The target is the glyoxalase-related protein domain-containing protein of the Pseudomonas aeruginosa group.

Target sequence: MQTIESLKSQAKRLRTHFSAQNIELSHSQTLEAIAVIHGFKDWNTASALSPKKIKYPTTDESVEQLRERFNDMARTYATKPEGSPLSDEEKTEVKILLHQLGVAAKRQQTLS

Starting nanobody, numbered sequentially along the chain: EVQLVESGGGLVQAGGSLRLSCVASGITLSRRAVAWYRQPPGNERDWVATIFLGRLFYADSVKGRFTVSRDNAKNTLYLQMNSLEPEDTATYYCWDYTNMIWGQGTLVTVSS

Predicted complex (target, then binder):
Amino acid sequence: MQTIESLKSQAKRLRTHFSAQNIELSHSQTLEAIAVIHGFKDWNTASALSPKKIKYPTTDESVEQLRERFNDMARTYATKPEGSPLSDEEKTEVKILLHQLGVAAKRQQTLS
Amino acid sequence: EVQLVESGGGLVQAGGSLRLSCVASGITLSRRAVAWYRQPPGNERDWVATIFLGRLFYADSVKGRFTVSRDNAKNTLYLQMNSLEPEDTATYYCWDYTNMIWGQGTLVTVSS
Repeated sequence: MQTIESLKSQAKRLRTHFSAQNIELSHSQTLEAIAVIHGFKDWNTASALSPKKIKYPTTDESVEQLRERFNDMARTYATKPEGSPLSDEEKTEVKILLHQLGVAAKRQQTLS
Repeated sequence: EVQLVESGGGLVQAGGSLRLSCVASGITLSRRAVAWYRQPPGNERDWVATIFLGRLFYADSVKGRFTVSRDNAKNTLYLQMNSLEPEDTATYYCWDYTNMIWGQGTLVTVSS
């Protein structure tokens, strides 16, 4: 699911692209076009059904459990050639786990 | 004392640039993962950028405008922010995986 911010950014890029070719689209036209591309009836529907932020999965795992998962993940990715890119899926895995660790660490700080 | 101290925040006009620094004291910045997050006023803390095992990742909203880097000799993590927009207004925090600590934050205000 695309966020509202992502959809608006796409519309801005679309408008800039056509403006560079001397084709002026209105803000409204580009929002409607992006909504249709993503399978929505119109922009009002797209904006109503789209999240404002990507929600990260929550977890009840302890800091120790999350560290173990991070160490396992880091071991797996360390086998890749140095500097080689990660896929979008692998990047998402890293982002989610680091987010969960950050939340767990903050939770420990507030409870102490 | 073990801490991360962010600096470099301030008031800047849209289109401007700032460079944030995060200096670690009493610890060595993680060689595995360090990150920048931001918390817009009244909102949850959002991920901005990460260095993971030498690989650079960015949130879609900042890609192409922000650059994360580090200087190991100075034990410092950096965030170069270009083409700033009012939506970038937030308190920016650094995060260190190995030591599981957050910095205290530095406020960035982008006026239109």

All structures and binding effects described here are model predictions, not experimental findings.

The first step is F57Y+M100D. The binder's F57, in CDR2, packs against target L86, K91 and V94, and its M100, in CDR3, against target V63, R67, L101 and A105. With both edits in place, predicted binding falls, and the starting sequence remains the working design. No reliable pose emerges. Both edits bring polar groups to largely nonpolar contacts, so either could be responsible.

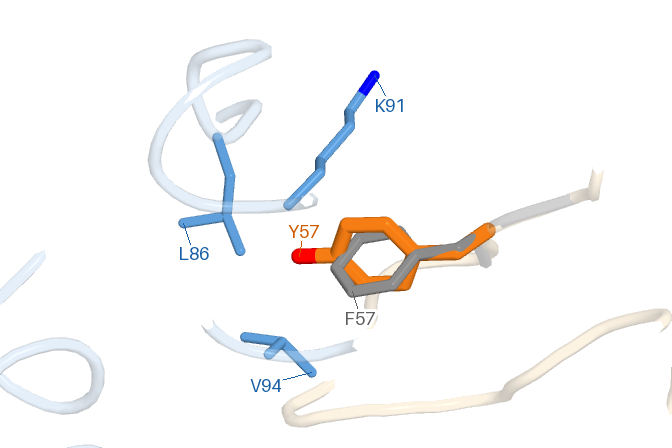
F57Y laid onto the earlier pose beside target L86, K91 and V94, with the old side chain gray, the new one orange and target residues blue. Throughout, dashed lines are the polar contacts of just the one model drawn; some don't hold up in repeat predictions, and the text doesn't count them.

L53I+F57T alters two CDR2 residues: L53, which touches target A74, and again F57. The variant is predicted to underperform the working design and is dropped. Its placement is uncertain. Losing the large ring at 57 is a plausible cause, though this step cannot separate the edits.

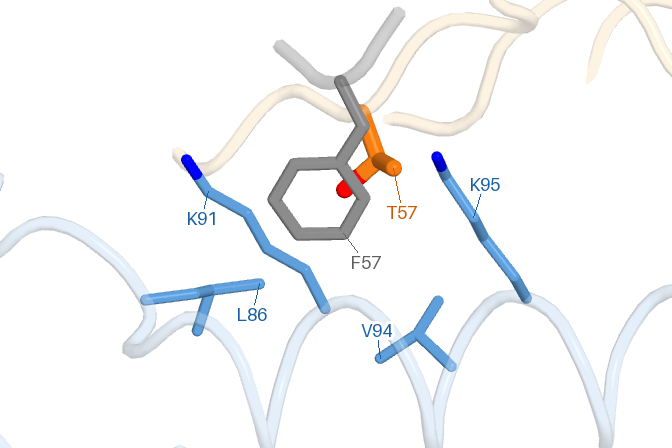
F57T beside target L86, K91, V94 and K95.

M100I replaces the methionine lying against target V63, R67, L101 and A105. The model reads it as a loss for binding, and methionine stays. The complex cannot be modelled with confidence, which suggests that hydrophobicity alone does not guarantee a fit here.

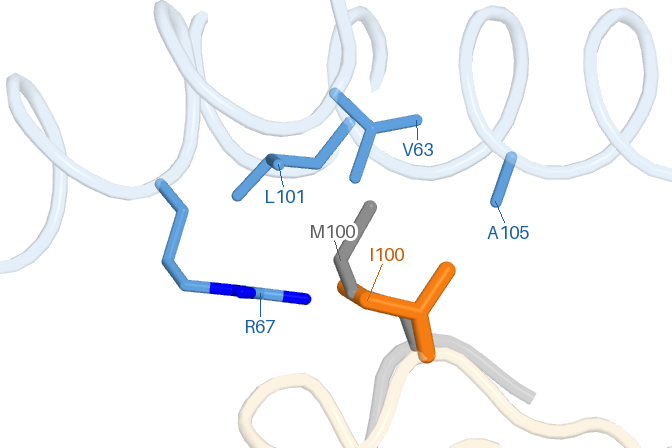
M100I beside target V63, R67, L101 and A105.

T50V changes a CDR2 threonine resting on target L98. The variant is predicted to bind more tightly and becomes the working design. V50 still meets L98, and trading a hydroxyl for a methyl probably suits that nonpolar partner. The pose also shifts. In the binder's framework, Y37 reaches target G102, W47 reaches target L98, D46 hydrogen-bonds to target H99, and R45 escapes the like charge of target K106. Binder F57 and W95 lose target L86 and G102, respectively.

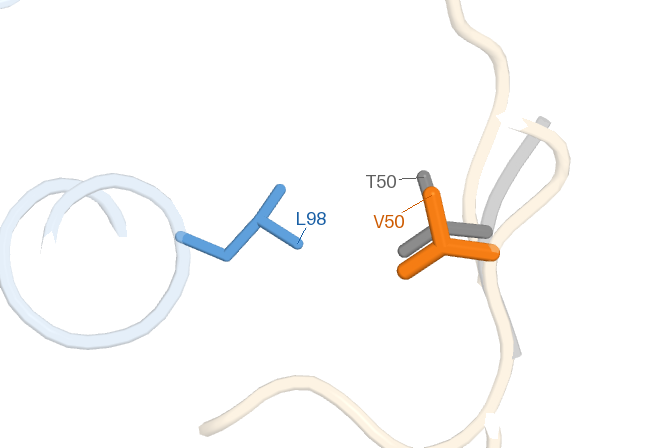
T50V beside target L98.

F57T now comes alone, removing a ring that lies against target K91, V94 and K95. Predicted binding is far worse than that of the working design, which keeps F57. No convincing pose is found. Threonine is probably too short to cover the valine and the hydrocarbon stems of the lysines.

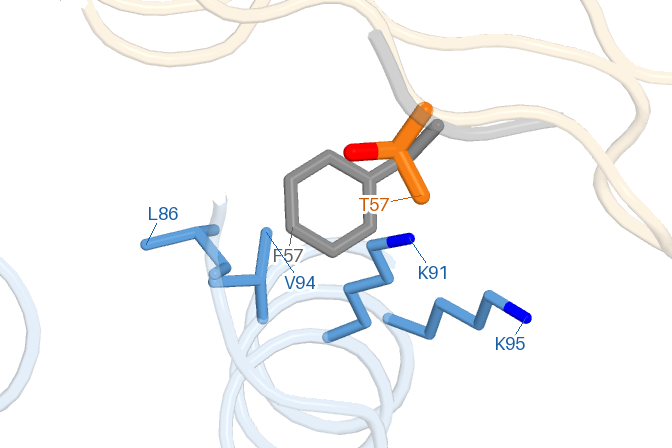
F57T beside target L86, K91, V94 and K95.

R55K edits a CDR2 arginine that engages a target loop, hydrogen-bonding to the backbone of P81 and S84 and to the S84 side chain, and packing against G83 and L86. With lysine in place, predicted binding falls, so arginine stays. Only the L86 contact survives. The charge is unchanged, so the loop seems to need the several hydrogen-bond donors of a guanidinium group.

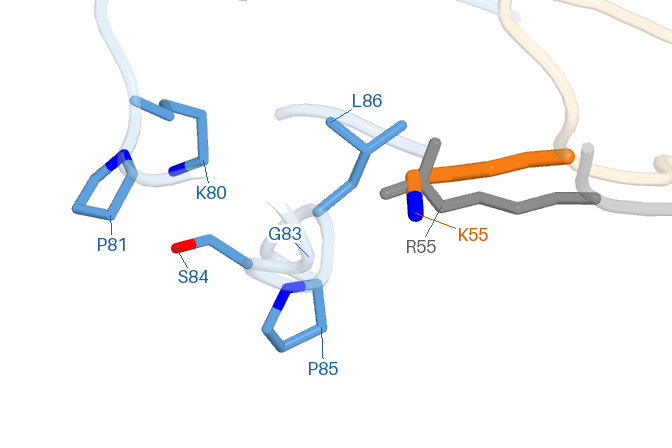
R55K beside target P81, G83, S84 and L86.

R32E reverses the charge of a CDR1 residue that only grazes target A74. The variant is predicted to roughly match the working design and is not adopted. E32 makes no lasting contact, and a salt bridge from binder E85 to target K12 disappears. Positive charge at 32 appears dispensable.

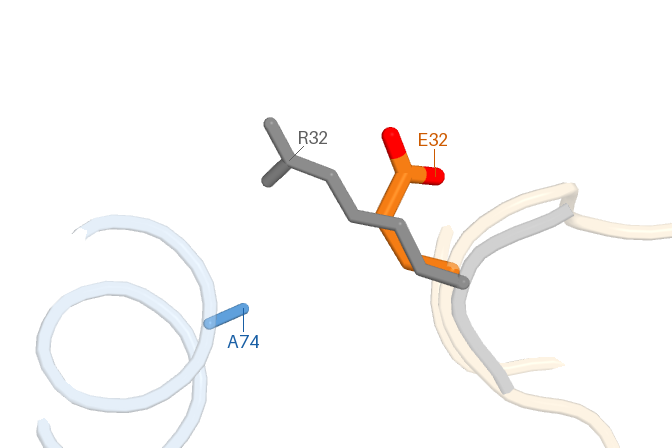
R32E beside target A74.

F52V replaces a CDR2 ring that packs against target F70, M73, Y77 and V94. The edit is a computed loss for binding and is discarded. The model yields no dependable pose, and valine is likely too small to span four hydrophobic partners.

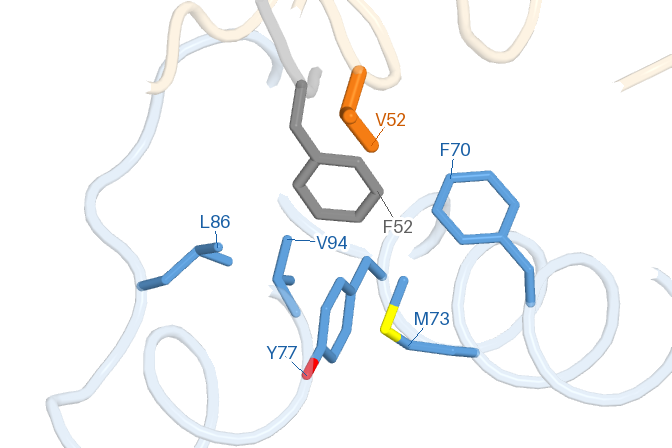
F52V beside target F70, M73, Y77, L86 and V94.

L53H+W95V comes next. Binder L53 touches target Y77 and shares a backbone hydrogen bond with target G83, while W95, in CDR3, packs against target F70 and L101. The variant is predicted to bind about as tightly as the working design, which stands. H53 keeps the backbone bond and meets target A78 and E82, but V95 has no stable contact. Binder Y97 gains target L98 and L101 and loses its hydrogen bond to target N71, perhaps covering some of the surface the tryptophan vacates.

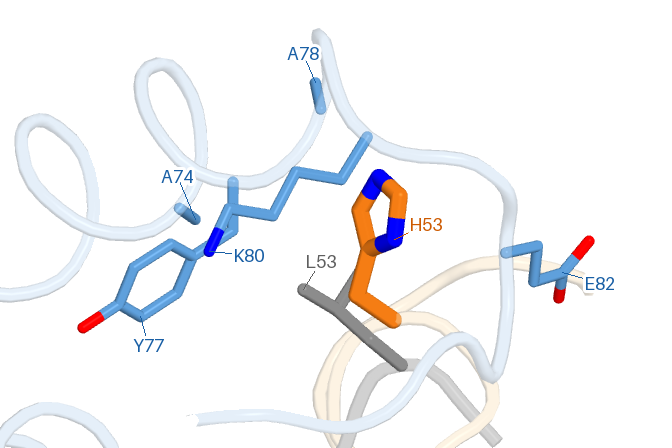
L53H beside target A74, Y77, A78, K80 and E82.

R32S shortens the arginine that brushes target A74. Predicted binding is worse than that of the working design, so R32 stays. Serine makes no steady contact, and binder F57 exchanges target K95 for L86. Since glutamate is tolerated here without contacts either, the contacts do not explain the loss.

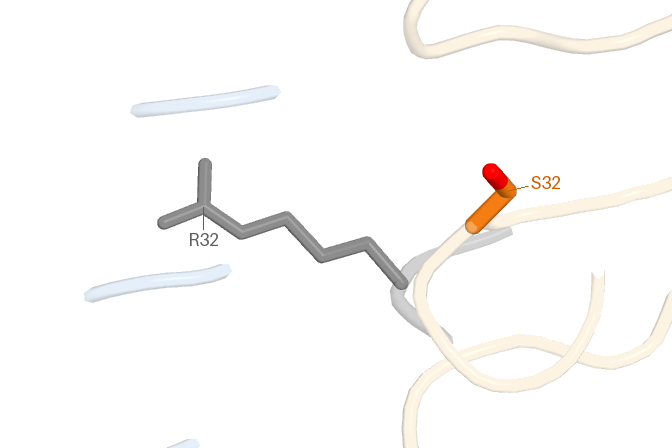
R32S, with the old binder laid onto the new pose and no target residue close enough to draw.

F57R puts arginine in place of the ring on target K91, V94 and K95. With this edit, predicted binding falls sharply, and it is rejected. No trustworthy pose results. A positive charge between two lysines is probably repelled, and the flat nonpolar face is lost as well.

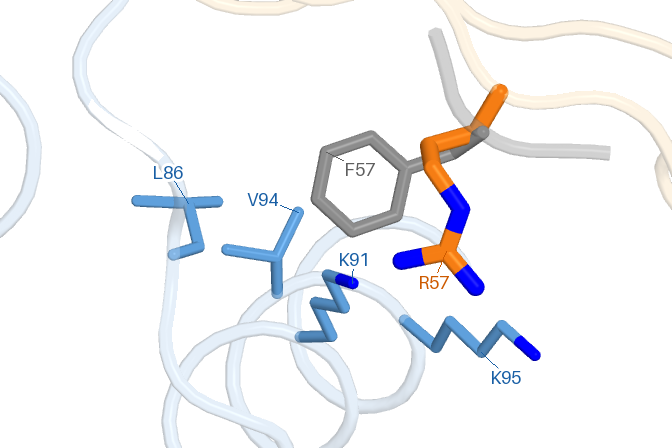
F57R beside target L86, K91, V94 and K95.

G54E adds a side chain to a CDR2 glycine that barely reaches target E82 and G83. The variant is predicted to perform about as well as the working design, which keeps glycine. E54 finds no regular partner and may simply point into solvent.

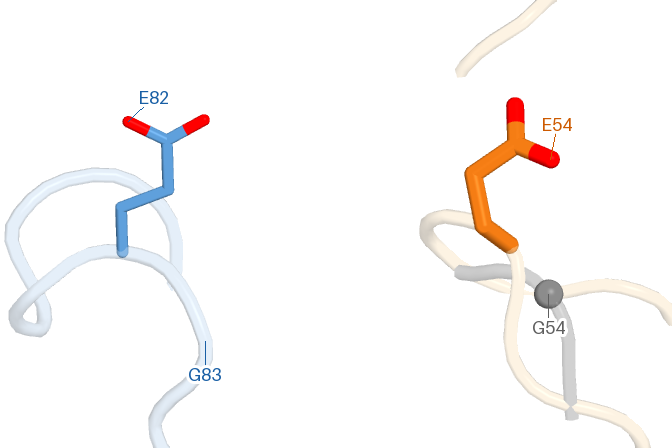
G54E beside target E82 and G83.

V34T changes a CDR1 residue with no steady target contact. The model counts it as a gain for binding, and it joins T50V in the working design. T34 makes no steady contact either, although binder W102 now packs against target L101. The effect may be indirect, and the contacts leave its cause unclear.

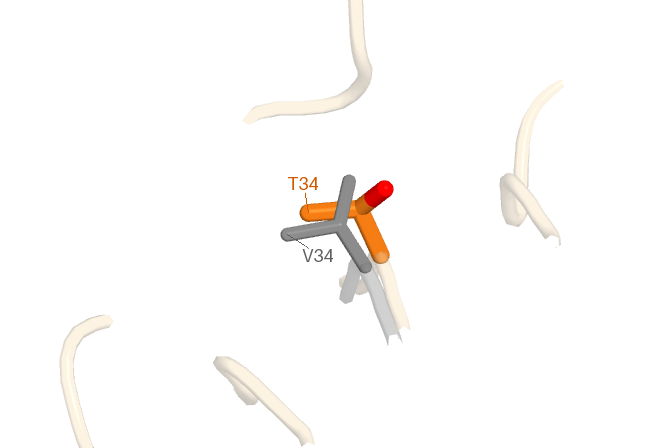
V34T, with no target residue close enough to draw.

F57P again replaces the ring against target K91, V94 and K95. The variant is predicted to bind far more loosely and is set aside. It has no well-defined pose. Proline may disturb the backbone, but like threonine and arginine it also lacks the aromatic surface this patch seems to need.

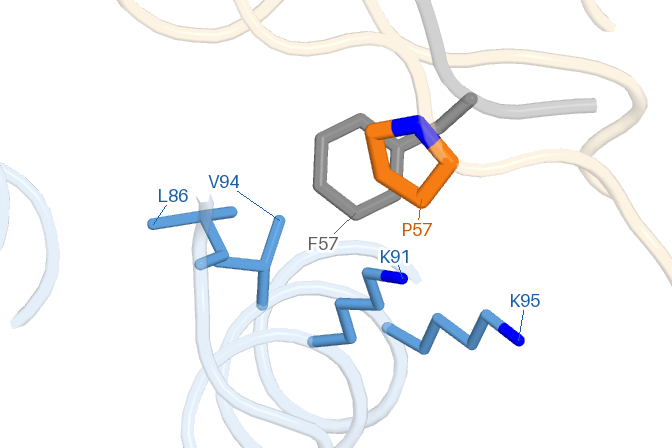
F57P beside target L86, K91, V94 and K95.

L53P edits the leucine now packed against target Y77 and A78. Predicted binding is far worse than that of the working design, and leucine stays. The pose is unresolved. Histidine is tolerated here alongside W95V, so the likelier problem is proline's rigid backbone and missing amide hydrogen within the CDR2 turn.

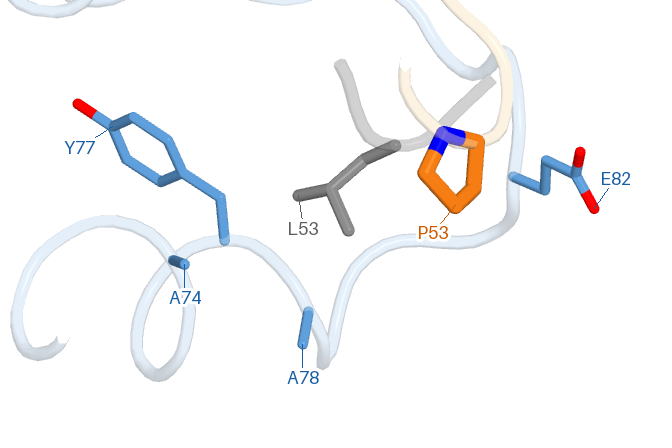
L53P laid onto the earlier pose beside target A74, Y77, A78 and E82.

V50F+R55S changes the valine on target L98 and the arginine bonded to target P81 and S84. With the pair in place, predicted binding drops steeply, and neither edit is kept. The model cannot place the binder reliably. Phenylalanine may crowd L98, and serine probably cannot reach the loop, but their shares are unknown.

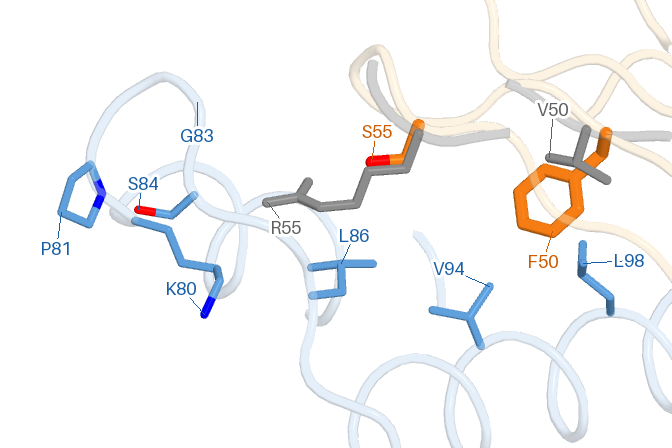
V50F+R55S beside target P81, G83, S84, L86, V94 and L98.

M100V shortens the methionine that now contacts target R67, F70 and L101. The variant is predicted to be roughly level with the working design and is not carried forward. V100 retains only R67. Isoleucine's poorer showing came before the pose shifted, which may account for the difference between these similar residues.

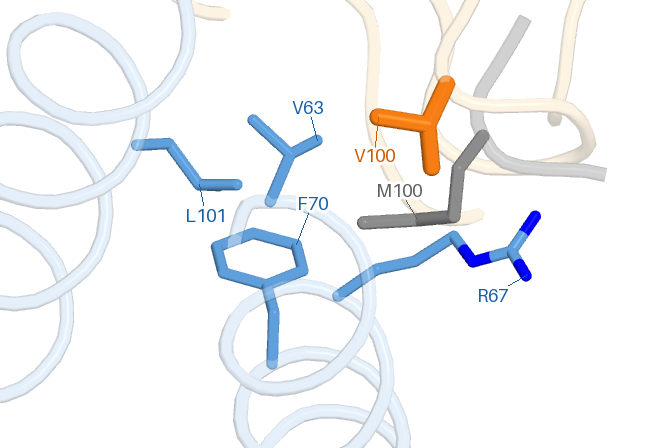
M100V beside target V63, R67, F70 and L101.

Y97L+M100V combines that edit with one at CDR3 residue Y97, which packs against target F70, N71 and A74 and hydrogen-bonds to N71. The model scores the pair as a gain for binding, and both enter the working design. L97 packs against target F70 and L98, and V100 against target V63, R67 and L101. The backbone of binder T98 now bonds to target N71 and binder W95 gains target A105, while binder Y37, E44 and W95 lose packing against target L98, V103 and F70, respectively. Because M100V alone is neutral, the gain likely depends on leucine fitting the nonpolar surface, possibly with help from valine.

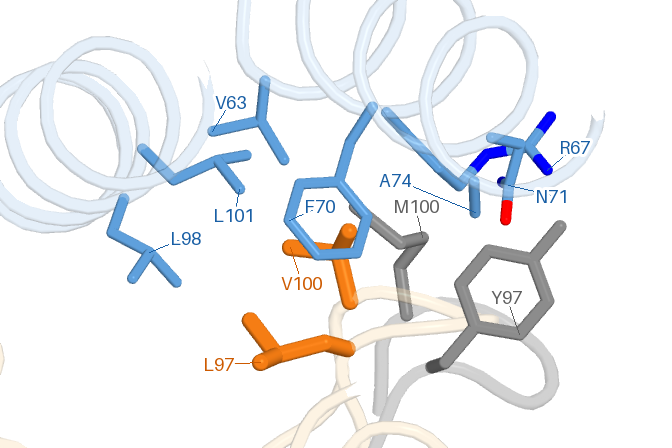
Y97L+M100V beside target V63, R67, F70, N71, A74, L98 and L101.

The best design overall carries V34T+T50V+Y97L+M100V. It is predicted to bind far better than the start, with moderate confidence in the modelled interface.

Final sequence: EVQLVESGGGLVQAGGSLRLSCVASGITLSRRATAWYRQPPGNERDWVAVIFLGRLFYADSVKGRFTVSRDNAKNTLYLQMNSLEPEDTATYYCWDLTNVIWGQGTLVTVSS

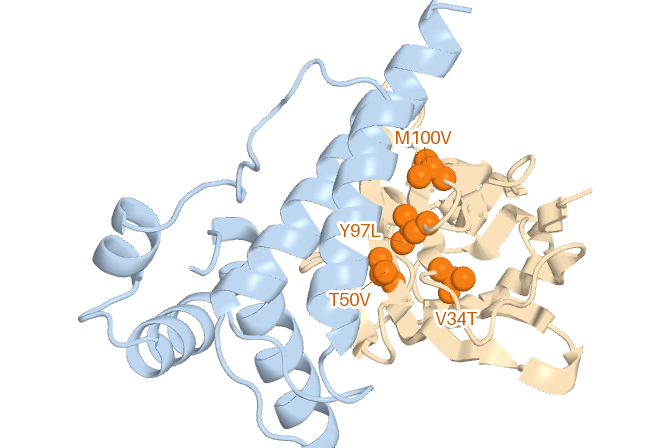
The final complex, with the target pale blue, the binder pale orange and the side chains that differ from the start as orange spheres.

Against this target, the predictions favor close nonpolar packing on its helices, bordered by hydrogen bonds. In CDR2, that means phenylalanine at binder position 52 against target F70, M73, Y77 and V94, and at 57 against target K91, V94 and K95. Binder position 55 favors arginine for the target loop around S84. Target L98 is best served by aliphatic side chains, valine at binder 50 and leucine at 97, the latter tested only with valine at 100. Threonine at binder 34 helps for reasons that remain unclear.

The predictions disfavor shrinking either phenylalanine, placing positive charge at binder 57, using proline at 53 or 57, and substituting lysine at 55. Binder positions 32 and 54 accept glutamate without benefit, though serine at 32 costs predicted binding, and tolerance at 100 seems to depend on the side chain and the surrounding pose.